The target is the anti-anti-sigma factor from Nocardia, possibly a single domain of it.

Target sequence: MRAEGLPVHGCAGVRAVVDRDCGGECVVVWVSGEVDLCGASDFAAAIAAAQWPARRSGRMVIDLRTLSLFGAAGLHVLADIQRWCARERVRLWILADGAAVIGPLRATGLDNHLCVVGGTRPRSGG

Starting nanobody, numbered sequentially along the chain: QVQLVESGGGLVQVGGSLRLSCVVSGSISSNNVLGWYRQAPGKRREMVADIFNDGFKIYAGSVKGRFTISRDNAKKTSYLQMNNVKPEDTGVYYCRLDDSDSYWGQGTQVTVSS

The predicted pose of the binder on its target:
């Protein structure tokens, strides 16, 4: 039986937008949706598109504040870009909000190698 | 115990200007972002602008060229200068601090009237 009655975990995917309009001072990668096994390639592609502009500006911001899921494949992508940024002397910021992203970062210790801002504290207005 | 208090909201005519302020009390970590968000009736809270501790700024596309975020680290204050306001700018404006945790203010109402 085809799985039409089961939840479809298709790659609803990652929507990622590379924004270079920071007055030449930064590249921002805006990321929403779910970065799981399926979405990780789109996530990696967006970051790859941002690398050249970020090398020129000296700063990359990856905004994960609207992600609903961040799995192991996404963590590998972040680990790779962290190493690239360190090698190329690009300042990397990770904007995160809530347990879906911060939890995996802390559980693996990757947050110790990244500049992560944001918390998991319950939000009254969110 | 970090607290954020917004002020400066009110009624403003289309095309006018308004300046919002947010004062942070308590300790702020060295790596931090101060931001402004807004929420119109029936809509999700959306990011408006962020300013990093070193002065780097990010704006939502809908406000670029019209709004300016700034900060005074000595006063632990962020400002949102709103110019050429539009009806769609109406909403509750919230200050936010992100460091090792996240904090919100209570909000200040901005109403753009024609």

All structures and binding effects here are computed rather than measured, and may be mistaken.

## Mutant 1: Y103R

Q: Tyr103, in the binder's CDR3, rests against target Arg121. What does Y103R do?

A: The mutation is predicted to be tolerated, and the parent sequence stays. Arginine finds no lasting partner, so the Arg121 contact alone seems to count for little here.

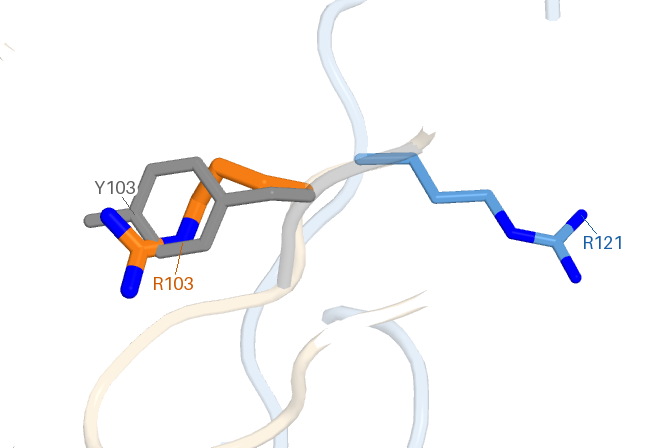
Y103R beside target Arg121, with the old side chain gray, the new one orange and target residues blue. These views use one predicted model apiece and draw its polar contacts as dashes; the text counts only contacts that most of the models share.

## Mutant 2: D99G

Q: Asp99 in CDR3 forms a backbone-to-backbone hydrogen bond with target Gly118. How does D99G fare?

A: The modelled interface improves, and D99G enters the parent sequence. The bond needs no side chain and survives. Contacts don't explain the gain, though glycine may let the loop settle more easily.

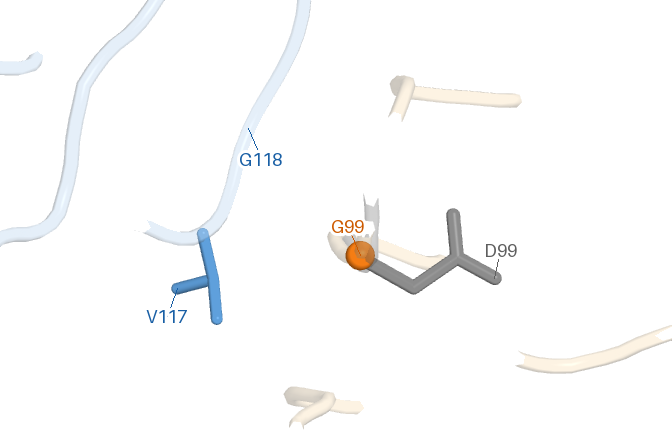
D99G with target Val117 and Gly118.

## Mutant 3: D101E

Q: Asp101 in CDR3 lies against target Arg121, making a salt bridge and a hydrogen bond to its backbone. What follows from D101E?

A: Predicted binding is essentially unchanged, so Asp101 stays. Glutamate keeps the packing and hydrogen bond but loses the salt bridge, which apparently contributes little.

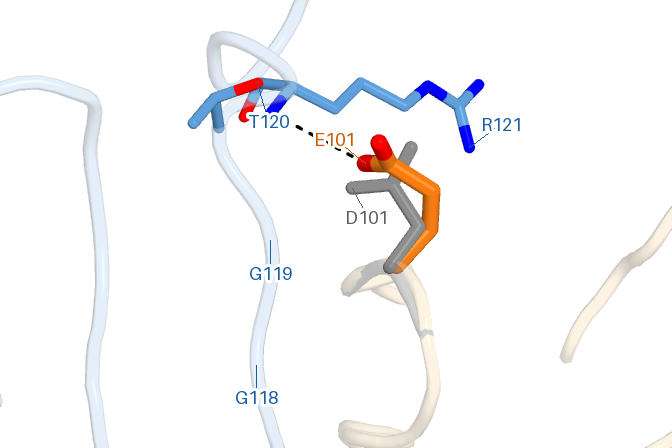
D101E near target Gly118, Gly119, Thr120 and Arg121.

## Mutant 4: S102Y

Q: Ser102 in CDR3 hydrogen-bonds to the backbone of target Gly119. What is the effect of S102Y?

A: The modelled interaction gets weaker. Tyrosine touches target Asp97, Gly119, Arg121 and Pro122 and bonds backbone to backbone with Arg123, but binder Asp98 loses target Gly118. The ring may displace the loop despite its added contacts.

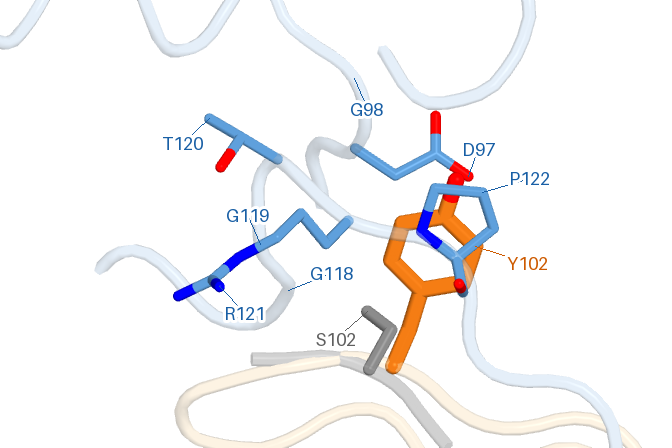
S102Y among target Asp97, Gly119, Arg121 and Pro122.

## Mutant 5: N53E

Q: Asn53 in CDR2 only grazes target Trp93. Does N53E make a difference?

A: This mutant is less likely to bind, by the model. Glutamate makes no stable contact, which leaves the cause unclear; an unpaired charge may be a burden.

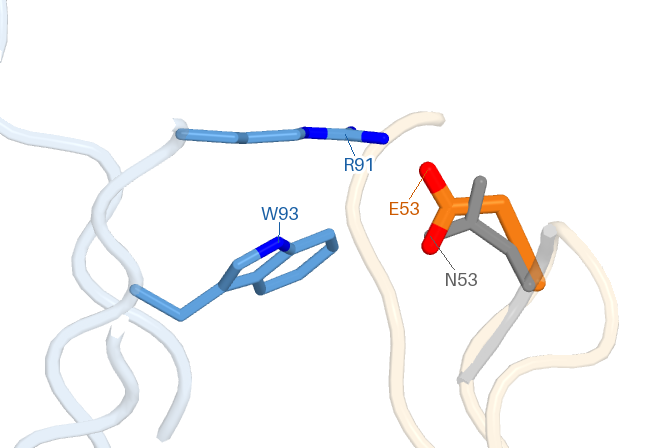
N53E near target Arg91 and Trp93.

## Mutant 6: D54T

Q: Asp54 in CDR2 forms salt bridges with target Arg59 and Arg91. What happens with D54T?

A: The mutation is predicted to be severely damaging, and the binder can no longer be placed reliably. Neutral threonine cannot balance the arginines, which suggests that negative charge anchors this loop.

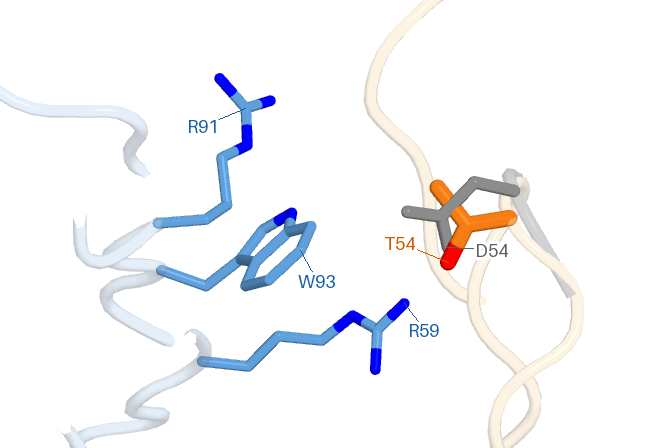
D54T with target Arg59, Arg91 and Trp93.

## Mutant 7: D50Y

Q: Asp50 in CDR2 makes a salt bridge with target Arg65. How does the complex respond to D50Y?

A: The modelled interface deteriorates sharply, with no trustworthy binding arrangement. Tyrosine removes the charge and adds bulk, and either could be responsible.

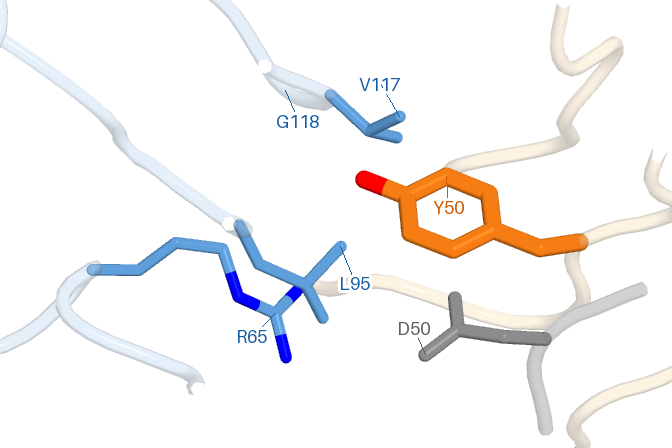
D50Y with target Arg65, Leu95, Val117 and Gly118.

## Mutant 8: I58R

Q: Ile58 in CDR2 nestles against target Val28 and Trp30. What does I58R bring?

A: It is predicted to diminish binding greatly. Arginine still touches Val28 and gains a salt bridge with target Asp63, but leaves Trp30 and approaches the positive Arg65. The new ion pair probably cannot offset lost hydrophobic packing and repulsion.

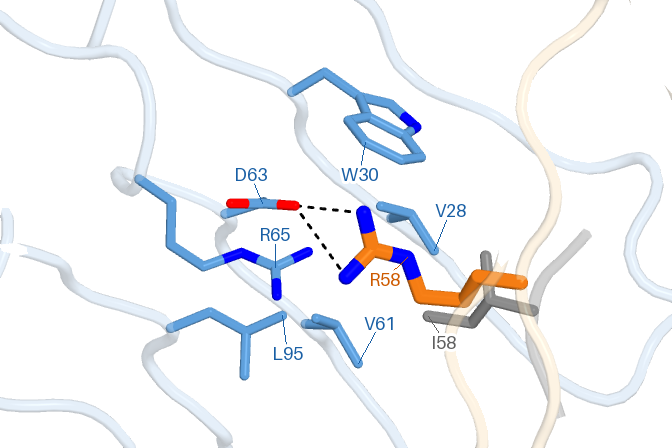
I58R among target Val28, Trp30, Asp63 and Arg65.

## Mutant 9: S102Q

Q: Binder Ser102 still has its hydrogen bond to the backbone of target Gly119. How does S102Q compare?

A: By the model, the mutant is far less likely to bind. Glutamine bonds instead to target Asp97 and the backbone of Arg121. As with tyrosine, a larger side chain may unsettle the loop's fit.

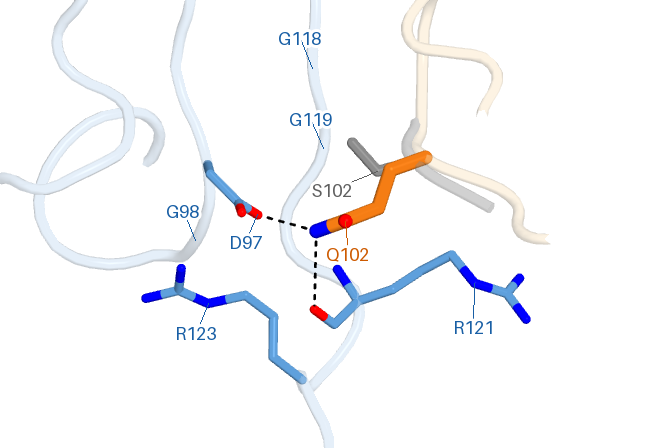
S102Q near target Asp97, Gly119 and Arg121.

## Mutant 10: D98L

Q: Asp98 in CDR3 has a salt bridge with target Arg65 and touches Val117 and Gly118. What comes of D98L?

A: The modelled interaction gets much stronger, and the parent sequence now carries D98L+D99G. Leucine packs against all three residues. Binder Arg45 gains contact with target Arg123, while Ser102 loses its hydrogen bond. A nonpolar side chain probably suits Val117 better, and binder Asp50 remains to pair with Arg65.

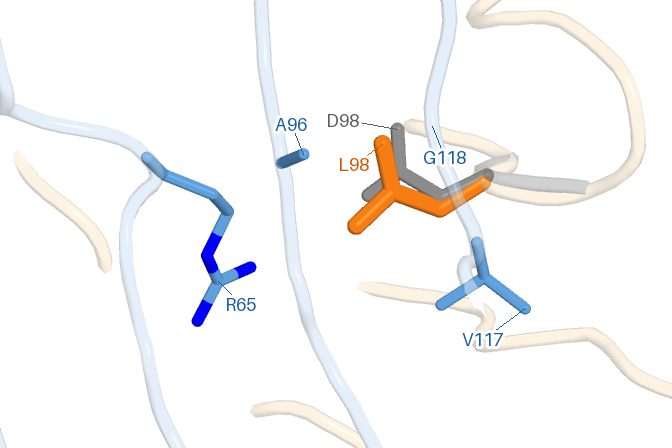
D98L with target Arg65, Ala96, Val117 and Gly118.

## Mutant 11: F56K

Q: Phe56 in CDR2 lies across target Cys22, Glu25, Cys26 and Arg59. What is the result of F56K?

A: A large drop in binding is predicted. Lysine forms a salt bridge with Glu25 and still touches Arg59, but loses both cysteines. A thin, charged chain seems a poor substitute for the ring's broad nonpolar face.

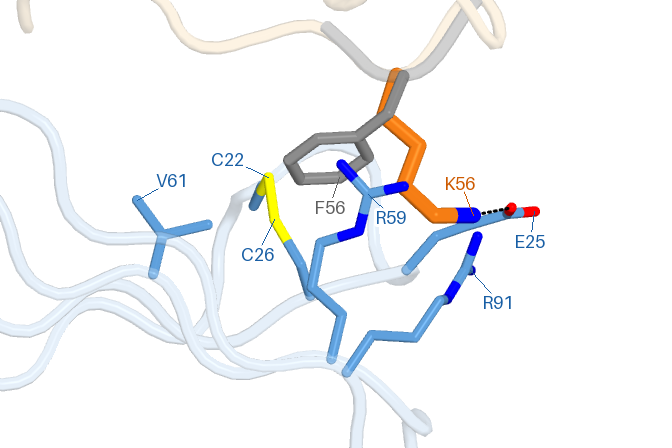
F56K among target Cys22, Glu25, Cys26 and Arg59.

## Mutant 12: Y103N

Q: Binder Tyr103 leans on target Arg121 in the current parent sequence too. What does Y103N do?

A: The modelled interface deteriorates markedly. Asparagine has no steady contact, and binder Arg45 leaves target Arg123, although Asp54 regains a salt bridge with target Arg91. Arginine also lost Arg121 and was tolerated, so that loss alone is no explanation. Side-chain size or the changed parent sequence may matter.

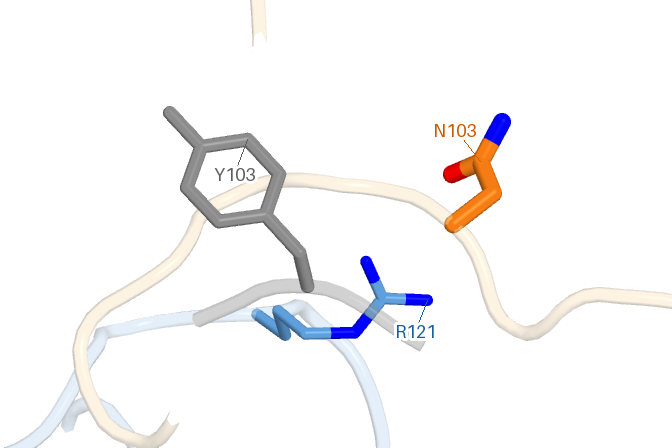
Y103N beside target Arg121, with the old binder laid onto the new pose.

## Mutant 13: S102Q

Q: With Leu98 present, binder Ser102 merely brushes target Gly118, Gly119 and Arg121. How does S102Q fare in this setting?

A: It is again predicted to be highly damaging. Glutamine bonds to the backbones of target Asp97 and Gly119 and touches Pro122, but binder Leu98 loses Val117 and Arg45 loses Arg123. The new bonds appear to come at the expense of neighbouring packing.

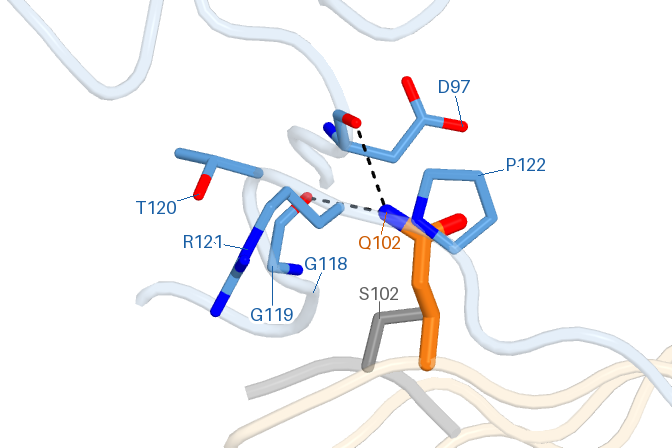
S102Q with target Asp97, Gly118, Gly119, Arg121 and Pro122.

## Mutant 14: G99F

Q: Binder Gly99 holds the backbone hydrogen bond to target Gly118. What changes with G99F?

A: The modelled interaction becomes much weaker. The bond persists, but the ring gains no partner, and binder Leu98 and Arg45 lose target Arg65 and Arg123, respectively. Since glycine also outperforms aspartate, the loop may need compactness or flexibility here.

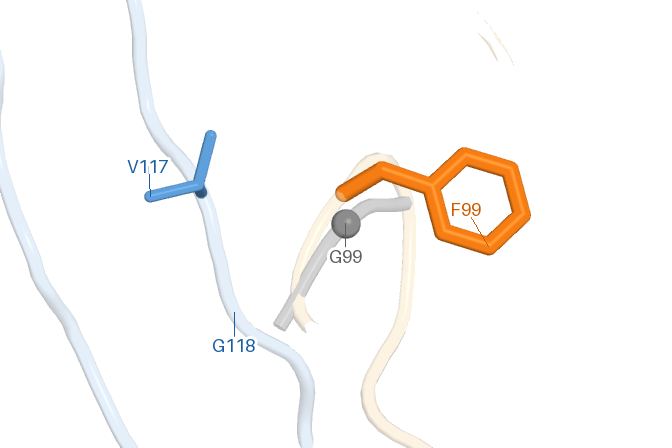
G99F with target Val117 and Gly118.

## Mutant 15: S102L

Q: Binder Ser102 sits lightly against target Gly118, Gly119 and Arg121. What about the nonpolar S102L?

A: Binding is far less likely, by the model. Leucine makes no lasting contact, while binder Asn31 slips off target Trp93 and Arg45 off Arg123. Aromatic, polar and aliphatic replacements have all fared worse, pointing to serine's small size as its likely asset.

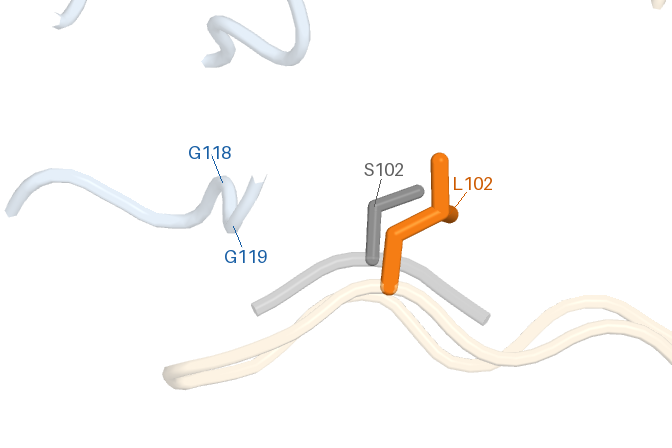
S102L near target Gly118 and Gly119.

## Mutant 16: D54E

Q: In the current parent sequence, binder Asp54 has a salt bridge only with target Arg59. What does D54E do?

A: It is predicted to boost binding and joins the parent sequence. Glutamate pairs with both Arg59 and Arg91 and packs against Trp93. Binder Val33 and Phe56 also reach Trp93, and Phe56 gains Val61 while losing Cys22; Leu98 loses Arg65. Unlike threonine, glutamate keeps the charge, and its extra length probably helps it span both arginines.

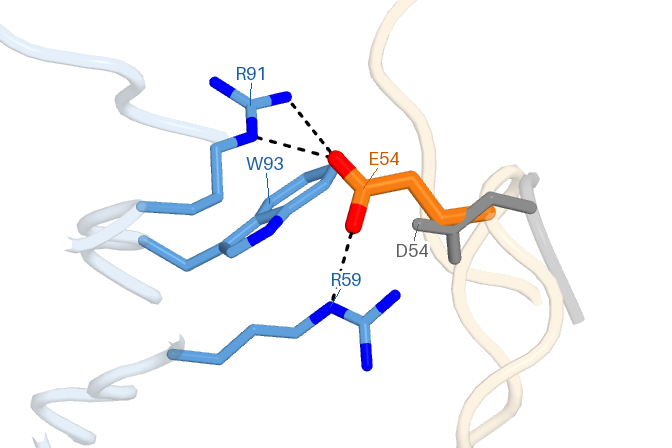
D54E with target Arg59, Arg91 and Trp93.

## Mutant 17: F52L

Q: Phe52 in CDR2 packs against target Val61, Trp93 and Leu95. How does F52L turn out?

A: The modelled interface deteriorates substantially. Leucine retains only Trp93. Binder Asn31 loses target Arg91 and Trp93, and Val33 shifts from Trp93 to Val117. Although hydrophobic, leucine seems too small to cover this patch.

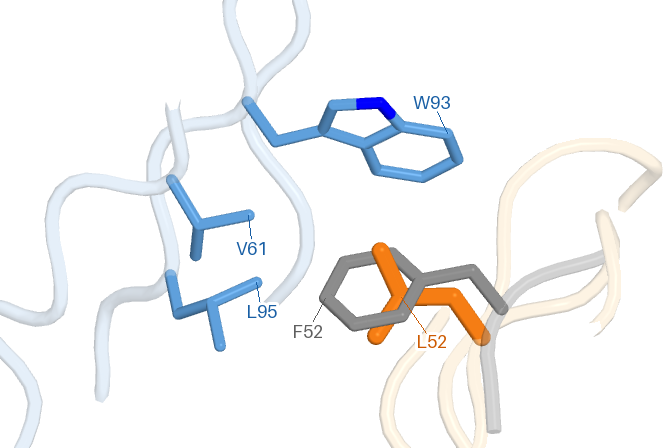
F52L with target Val61, Trp93 and Leu95.

## What the target wants

The best design overall is mutant 16, carrying D54E+D98L+D99G. Its interface is confidently modelled, and it is predicted to bind far better than the starting nanobody.

Final sequence: QVQLVESGGGLVQVGGSLRLSCVVSGSISSNNVLGWYRQAPGKRREMVADIFNEGFKIYAGSVKGRFTISRDNAKKTSYLQMNNVKPEDTGVYYCRLLGSDSYWGQGTQVTVSS

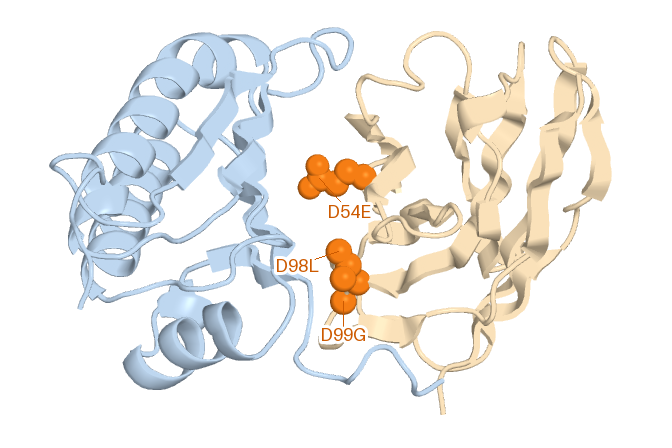
The final complex, with the target pale blue, the binder pale orange and side chains that differ from the start as orange spheres.

The predictions favor a CDR2 that covers the nonpolar surface of the target's strands: aromatic Phe52 on Val61, Trp93 and Leu95, Phe56 beside it, and hydrophobic Ile58 on Val28 and Trp30. They also favor acidic side chains facing the target's arginines, with binder Asp50 at Arg65 and, at position 54, glutamate reaching Arg59 and Arg91.

In CDR3, the model prefers nonpolar leucine at 98 against target Val117, glycine at 99 bonding to the backbone of Gly118, and a small serine at 102. Position 101 accepts either acid. Tyrosine is the safer choice at 103, although arginine is tolerated in the starting design.

The predictions argue against bulk at 99 or 102, glutamate at 53, asparagine at 103, a smaller side chain at 52, and loss of the acids at 50 or 54. They also disfavor positive charges in place of the hydrophobic residues at 56 and 58, even when a new salt bridge forms.